How does a small protein grip a surface that mixes exposed strand edges, greasy patches and charged side chains? The edges need hydrogen-bond partners, the patches need cover, and the charges resist losing their water. That is the problem posed by our target, a DUF3806 domain-containing protein from the PVC group.

Target sequence: MNTPEQEPEELVVETAEGTVFSHTTEVEDFPQKVIPVNSAESVQFQSWEQNASEFLTAYAEPQSKNELIQYDEAFKAWQVSPVKQHSAQDVINLLGAYLGQRMVRDFDMEWVMVTDQYGQDYAVRHKSSELMTFPFSSVMKRIEDNEHEFIHGVYHVLKHELENGEFKQRTNSEQGGPPIP

Starting 74-residue minibinder: MAEPPKHARLRIHRLILEPNGKYRAEAEIELDGERHFVNVILKSKGDYERLVEMAKRFAREEYRADKVDLQLPV

A model of the two together, with the target as the first chain:
Amino acid sequence: MNTPEQEPEELVVETAEGTVFSHTTEVEDFPQKVIPVNSAESVQFQSWEQNASEFLTAYAEPQSKNELIQYDEAFKAWQVSPVKQHSAQDVINLLGAYLGQRMVRDFDMEWVMVTDQYGQDYAVRHKSSELMTFPFSSVMKRIEDNEHEFIHGVYHVLKHELENGEFKQRTNSEQGGPPIP
Amino acid sequence: MAEPPKHARLRIHRLILEPNGKYRAEAEIELDGERHFVNVILKSKGDYERLVEMAKRFAREEYRADKVDLQLPV
Repeated sequence: MNTPEQEPEELVVETAEGTVFSHTTEVEDFPQKVIPVNSAESVQFQSWEQNASEFLTAYAEPQSKNELIQYDEAFKAWQVSPVKQHSAQDVINLLGAYLGQRMVRDFDMEWVMVTDQYGQDYAVRHKSSELMTFPFSSVMKRIEDNEHEFIHGVYHVLKHELENGEFKQRTNSEQGGPPIP
Repeated sequence: MAEPPKHARLRIHRLILEPNGKYRAEAEIELDGERHFVNVILKSKGDYERLVEMAKRFAREEYRADKVDLQLPV
């Protein structure tokens, strides 16, 4: 009989910045499987990214020179529009592909299919670390939660993580890392 | 006889701005065959980066992770 949730301690930790609530269970080993996407998937994602610029035209006039903010503004306009030109799935595909492709170009990441205890989902993973994000899921969750203004934020979390170096070491130790030009 | 570094997997499932203006994260830390379900709530104005840093610090300090591998299905 397997009852791991019956033993874990509940924790409440107060800090100067905030509060953390935690509870613990034991897990069976479910290794995360990560496989690069195939060429058909890559072509599909490139096509969705290319079509994402039409989403900007359809839903908002740009108010910012920052493209990430432009997409956040268009997403908000789509969510509140009484007459939608794109389905939720269309928006997931277009904006998820835009965000993921932006990270592939800007952060030396690659598209992968991830299989683990939560199922299968597409992600972009940093080529030299375990850092990853799930762009389609990110859009989907905001649609489900009726939230907006996240594209700029998610991008900059990834940028901050890469600049601070905590996830750099999938292929190199600190002593043997590749030289930086 | 040094032990190999302990890598925690930190998965941030949700980043939430509450109606009261405080940021909250729902996360999961996996380390040493255990899974820790974590809610992080900031006391003051913050952002996604502050929530992620607080969750990472919690993994390091409470569960003694040496390194934290971040995954953002948010």

The binder's third strand pairs with the target strand around Phe21, its fourth strand pairs with target Met132 and Phe134, and its helix touches both regions. All structures and mutation effects here are computed predictions, not measurements. Each round mutates the parent sequence, meaning the best binder so far.

Problem: What happens with p.Glu30Leu, p.Asn39Leu and p.Lys67Glu, on the second, third and fourth strands?

Solution: Predicted affinity is higher, and all three enter the parent sequence. Binder Leu39 keeps asparagine's backbone pairing and packing with target Phe21, and its hydrocarbon side chain may suit that ring better. Binder position 30 remains peripheral, while position 67 now puts an acid near target Glu166. No single mutation can be credited.

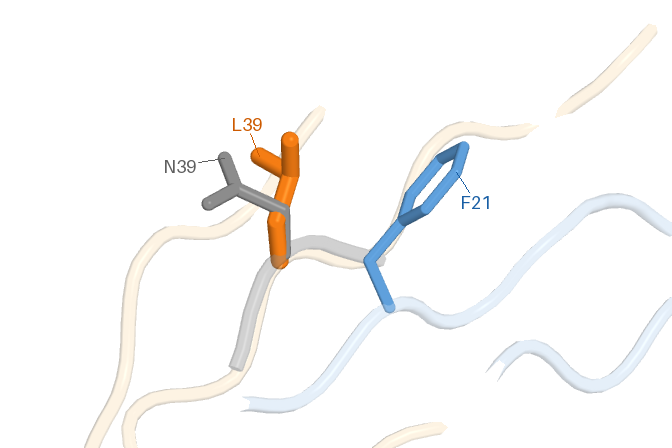
p.Asn39Leu beside target Phe21, with the old side chain gray, the new one orange and target residues blue. Dashes in these pictures mark polar contacts in a single prediction; only those that persist from model to model count as bonds in the text.

Problem: How do p.Arg57His and p.Phe58Tyr in the helix fare with p.Leu70Phe in the fourth strand?

Solution: The variant ranks far worse. Binder position 57 loses its salt bridge to target Glu17, and position 70 its backbone bond to target Met132. A new hydrogen bond from binder Tyr58 to target Ser22 apparently cannot compensate.

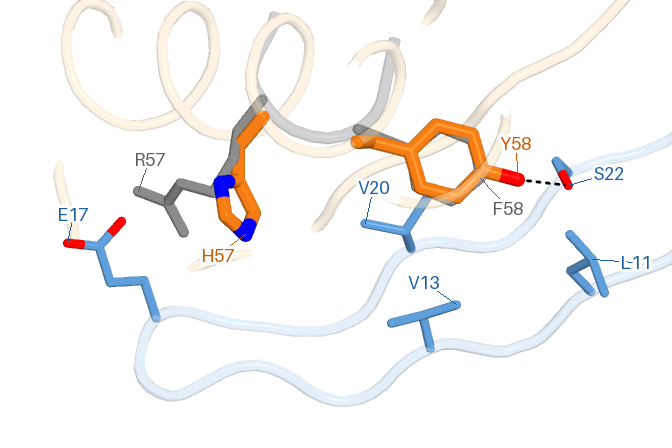
p.Phe58Tyr and p.Arg57His with target Leu11, Val13, Glu17, Val20 and Ser22.

Problem: What about p.Glu34Ile, p.Met54Val and p.Leu72Arg?

Solution: Predicted affinity is much lower, and the binder cannot be placed reliably. In the parent sequence, Leu72 pairs its backbone with target Met132 and Phe134. A charge in those largely nonpolar surroundings is a plausible cause, though the other mutations may contribute.

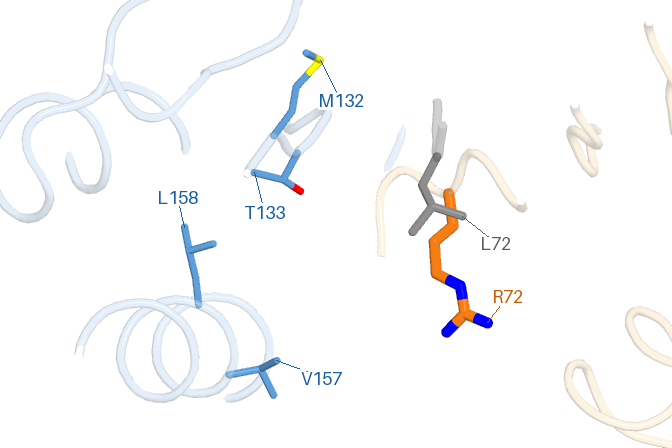
p.Leu72Arg with target Met132, Thr133, Val157 and Leu158.

Problem: What follows from p.Lys56Arg, p.Leu70Gly and p.Leu72Asn?

Solution: This design is predicted to bind far worse, with no trustworthy arrangement. The two binder leucines normally rest against target Leu131 and Thr133. Flexible glycine and polar asparagine probably deprive the fourth strand of both shape and packing.

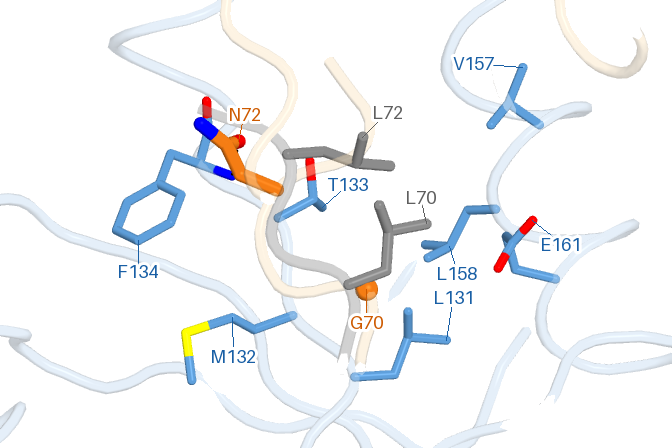
p.Leu72Asn and p.Leu70Gly with target Leu131 through Phe134, Val157, Leu158 and Glu161.

Problem: Where do p.Arg9Gln, p.Arg35Asn and p.Val52Ala leave us?

Solution: With a much worse ranking. The original side chains lie against target Gln32, Val27 and Val157, respectively, and their shorter replacements only graze them. Lost reach at several sites may add up.

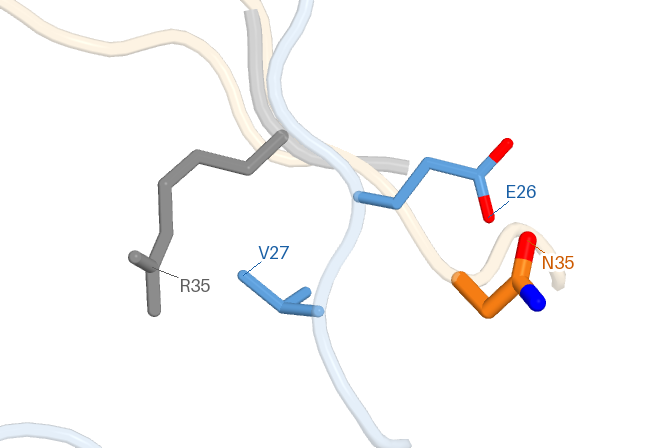
p.Arg35Asn near target Glu26 and Val27, with the old binder overlaid on the new pose.

Problem: What do p.Leu39Ile, p.Arg57Tyr and p.Leu70Asp do?

Solution: They lower predicted affinity. Binder Ile39 preserves the contacts with target Phe21, but the salt bridge to target Glu17 disappears. Binder Asp70 gives up leucine's packing and backbone bond and sits near target Glu161, where like charges probably repel.

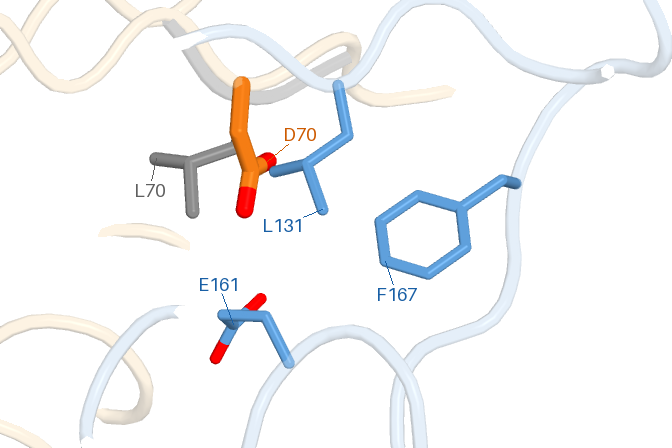
p.Leu70Asp with target Leu131, Glu161 and Phe167.

Problem: What does p.Phe58Gly do alone?

Solution: Predicted affinity falls sharply, and no dependable complex emerges. The binder's ring covers target Val13, Val20 and Ser22. Glycine removes that cover and may also loosen the helix.

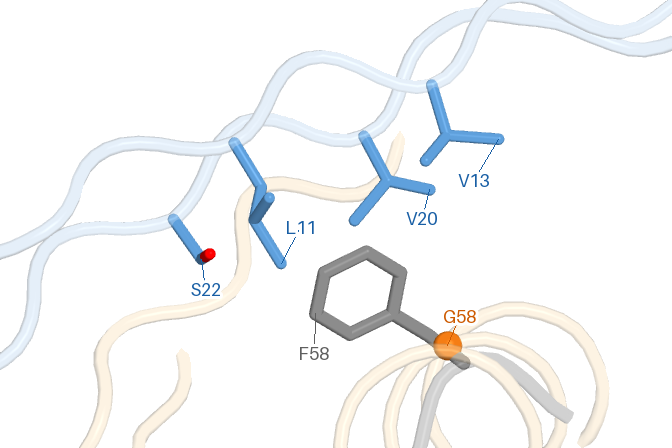
p.Phe58Gly, overlaid on the earlier pose, with target Leu11, Val13, Val20 and Ser22.

Problem: And p.Glu53Asp, in the same helix?

Solution: The ranking is essentially unchanged, so the parent sequence stays. Either acid hydrogen-bonds to target His160 and lies near target Glu161, so shortening it changes little chemically.

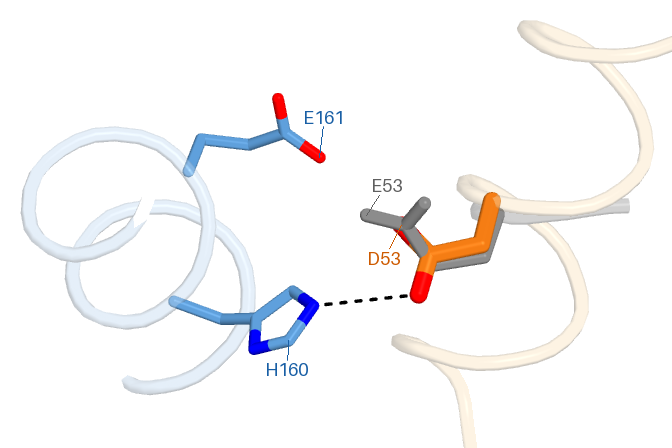
p.Glu53Asp with target His160 and Glu161.

Problem: How does the binder respond to p.His36Ser, p.Asp69Arg and p.Leu70Tyr?

Solution: It is predicted to bind much worse. Binder Ser36 trades histidine's contacts with target Thr24 for a backbone bond to target Thr25. Binder Arg69 gains a salt bridge to target Glu130 but approaches the target's positive Lys168. Tyrosine at 70, like phenylalanine, lacks the backbone bond to target Met132, suggesting that rings disturb the pairing here.

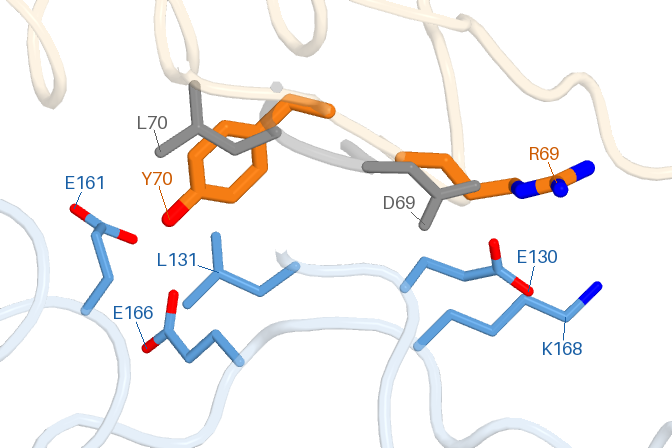
p.Leu70Tyr and p.Asp69Arg with target Glu130, Leu131, Glu161, Glu166 and Lys168.

Problem: What comes of p.Glu34Ala, p.Glu62Asp and p.Leu70Lys?

Solution: The design ranks far worse, and its placement is uncertain. Lysine might seem a partner for target Glu161, but may be a poor substitute for leucine against target Leu131. The other mutations also shorten side chains that touch the target, so the cause is unresolved.

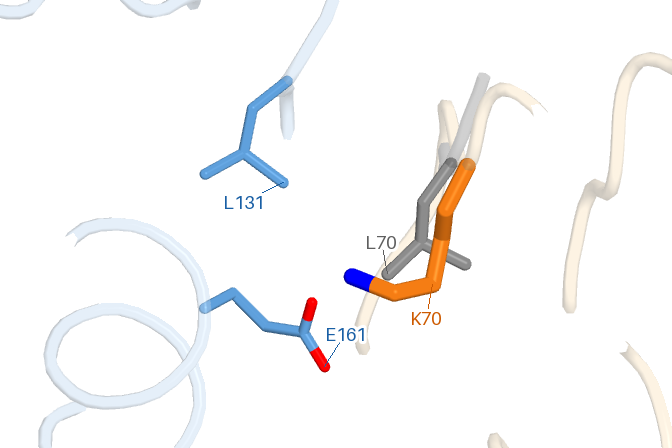
p.Leu70Lys with target Leu131 and Glu161.

Problem: What is the effect of p.Pro73Asp, in the binder's tail?

Solution: The variant is predicted to bind better and becomes the parent sequence. Aspartate retains proline's contact with target Phe134 and its backbone hydrogen bond to target Lys141. It adds a salt bridge to that lysine and a hydrogen bond to target Ser137, which likely explain the gain.

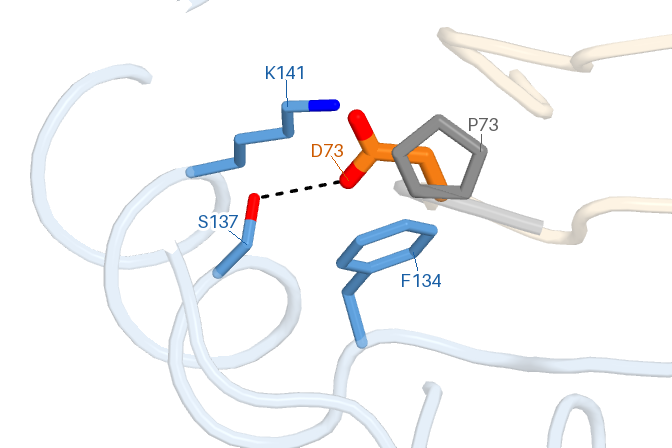
p.Pro73Asp with target Phe134, Ser137 and Lys141.

Problem: How do p.Arg35Trp, p.Leu39His and p.Glu49Phe compare?

Solution: Predicted affinity is about level, and none is kept. The new rings at binder positions 35 and 49 reach target Gln117 and His156, while position 39 stops packing against target Phe21. Gains and losses may cancel.

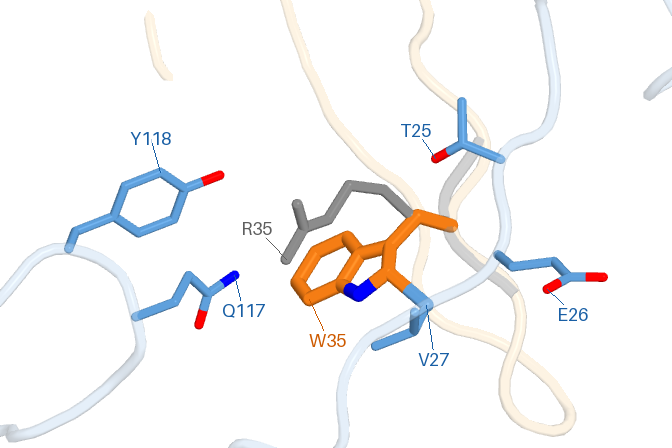
p.Arg35Trp with target Thr25, Val27, Gln117 and Tyr118.

Problem: What if we combine p.Asp69His, p.Leu70Met and p.Asp73Lys?

Solution: The combination ranks worse. Binder His69 and Met70 preserve the earlier contacts. Binder Lys73 finds a salt bridge with target Asp121 but forfeits the one with target Lys141 and the hydrogen bond to target Ser137, making charge reversal the likeliest cause.

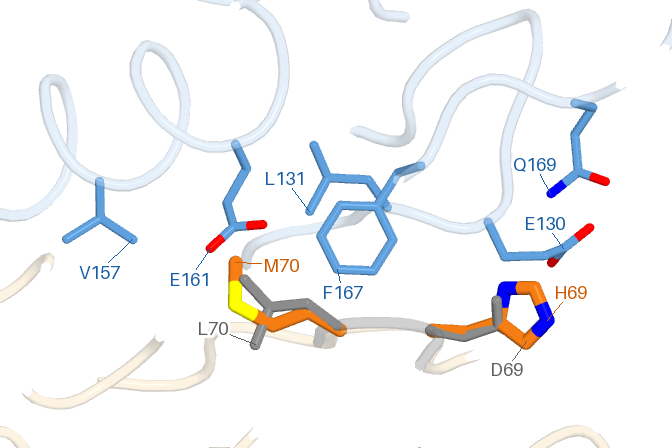
p.Leu70Met and p.Asp69His with target Glu130, Leu131, Glu161 and Phe167.

Problem: What results from p.Phe37Glu, p.Glu49Ala and p.Gln71Glu?

Solution: Predicted affinity is higher, and all three carry forward. Binder Glu37 keeps the backbone bond to target His23, Ala49 on the binder loses touch with target Val157, and binder Glu71 still meets target Gln32 and Met132, despite the target's acidic Asp116 nearby. These contacts do not explain the gain, though binder Arg9's new bonds to target Asp116 and Gln117 may help.

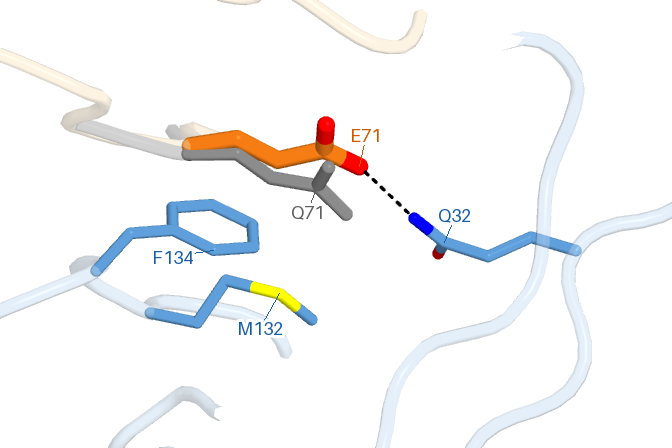
p.Gln71Glu with target Gln32, Met132 and Phe134.

Problem: How do p.Arg14Leu, p.Glu53Gln and p.Leu72Glu fare?

Solution: They rank far worse, yielding no credible docking. Binder position 14 can no longer form its salt bridge with target Asp145, and an acid replaces the leucine lying against target Val157 and Leu158. Both could be costly.

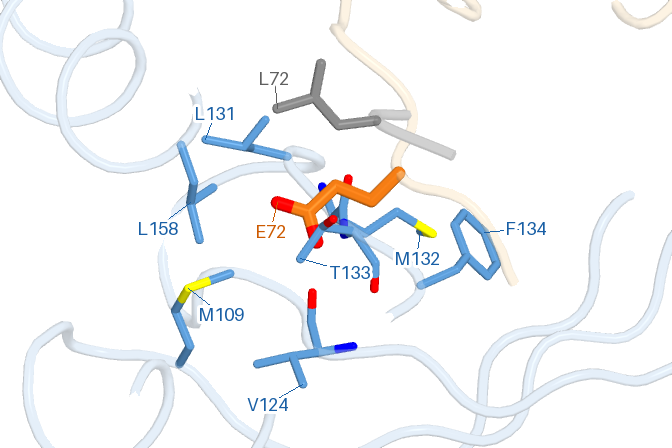
p.Leu72Glu, overlaid on the earlier pose, with target Leu131 through Phe134 and Leu158.

Problem: What do we get from p.Val38Leu, p.Leu42Gln and p.Glu62Thr?

Solution: Lower predicted affinity. Binder positions 38 and 42, previously marginal, now pair with target His23 and Thr19, and the backbone bond to target Thr25 passes from binder Arg35 to His36. The third strand appears to slip by one residue, perhaps into a poorer fit. Binder Thr62 also scarcely reaches target Leu11.

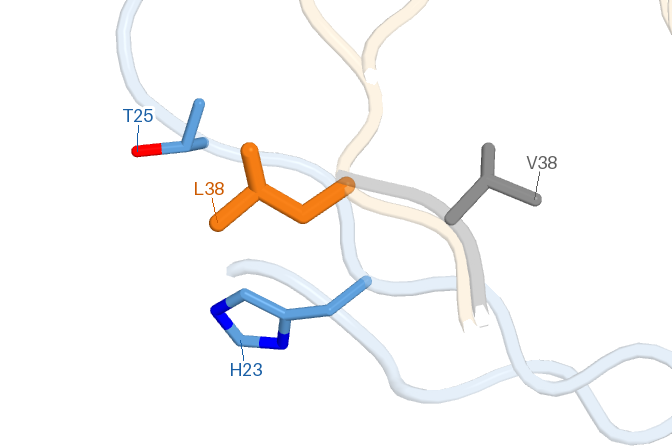
p.Val38Leu near target His23 and Thr25, with the old binder overlaid on the new pose.

The best design ranks far better than the start and carries p.Glu30Leu, p.Phe37Glu, p.Asn39Leu, p.Glu49Ala, p.Lys67Glu, p.Gln71Glu and p.Pro73Asp.

Final sequence: MAEPPKHARLRIHRLILEPNGKYRAEAEILLDGERHEVLVILKSKGDYARLVEMAKRFAREEYRADEVDLELDV

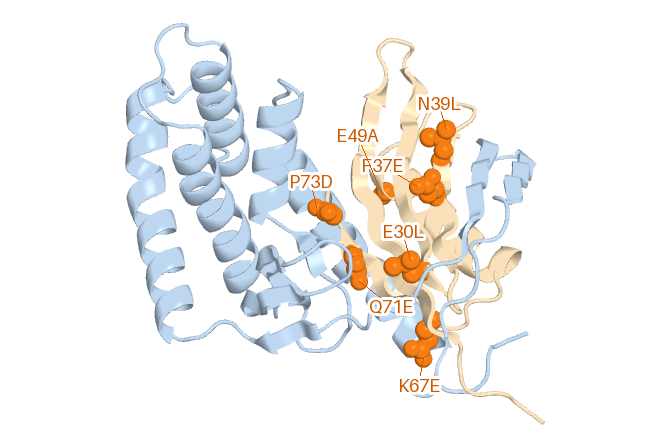
The final complex, with the target pale blue, the binder pale orange and side chains changed from the start as orange spheres.

So what does this target want? The predictions favor a binder that pairs with both strand edges and keeps its third strand in register. On the binder, they favor Phe58 over the target's nonpolar patch and Asp73 beside target Lys141, each supported by a single mutation. Grouped mutations point, less directly, to leucines at 70 and 72, perhaps another at 39, and arginines at 9, 14 and 57 facing target acids. The predictions disfavor stripping the ring from 58, placing rings, glycine or charges at 70, putting polar side chains at 72, and making 73 positive.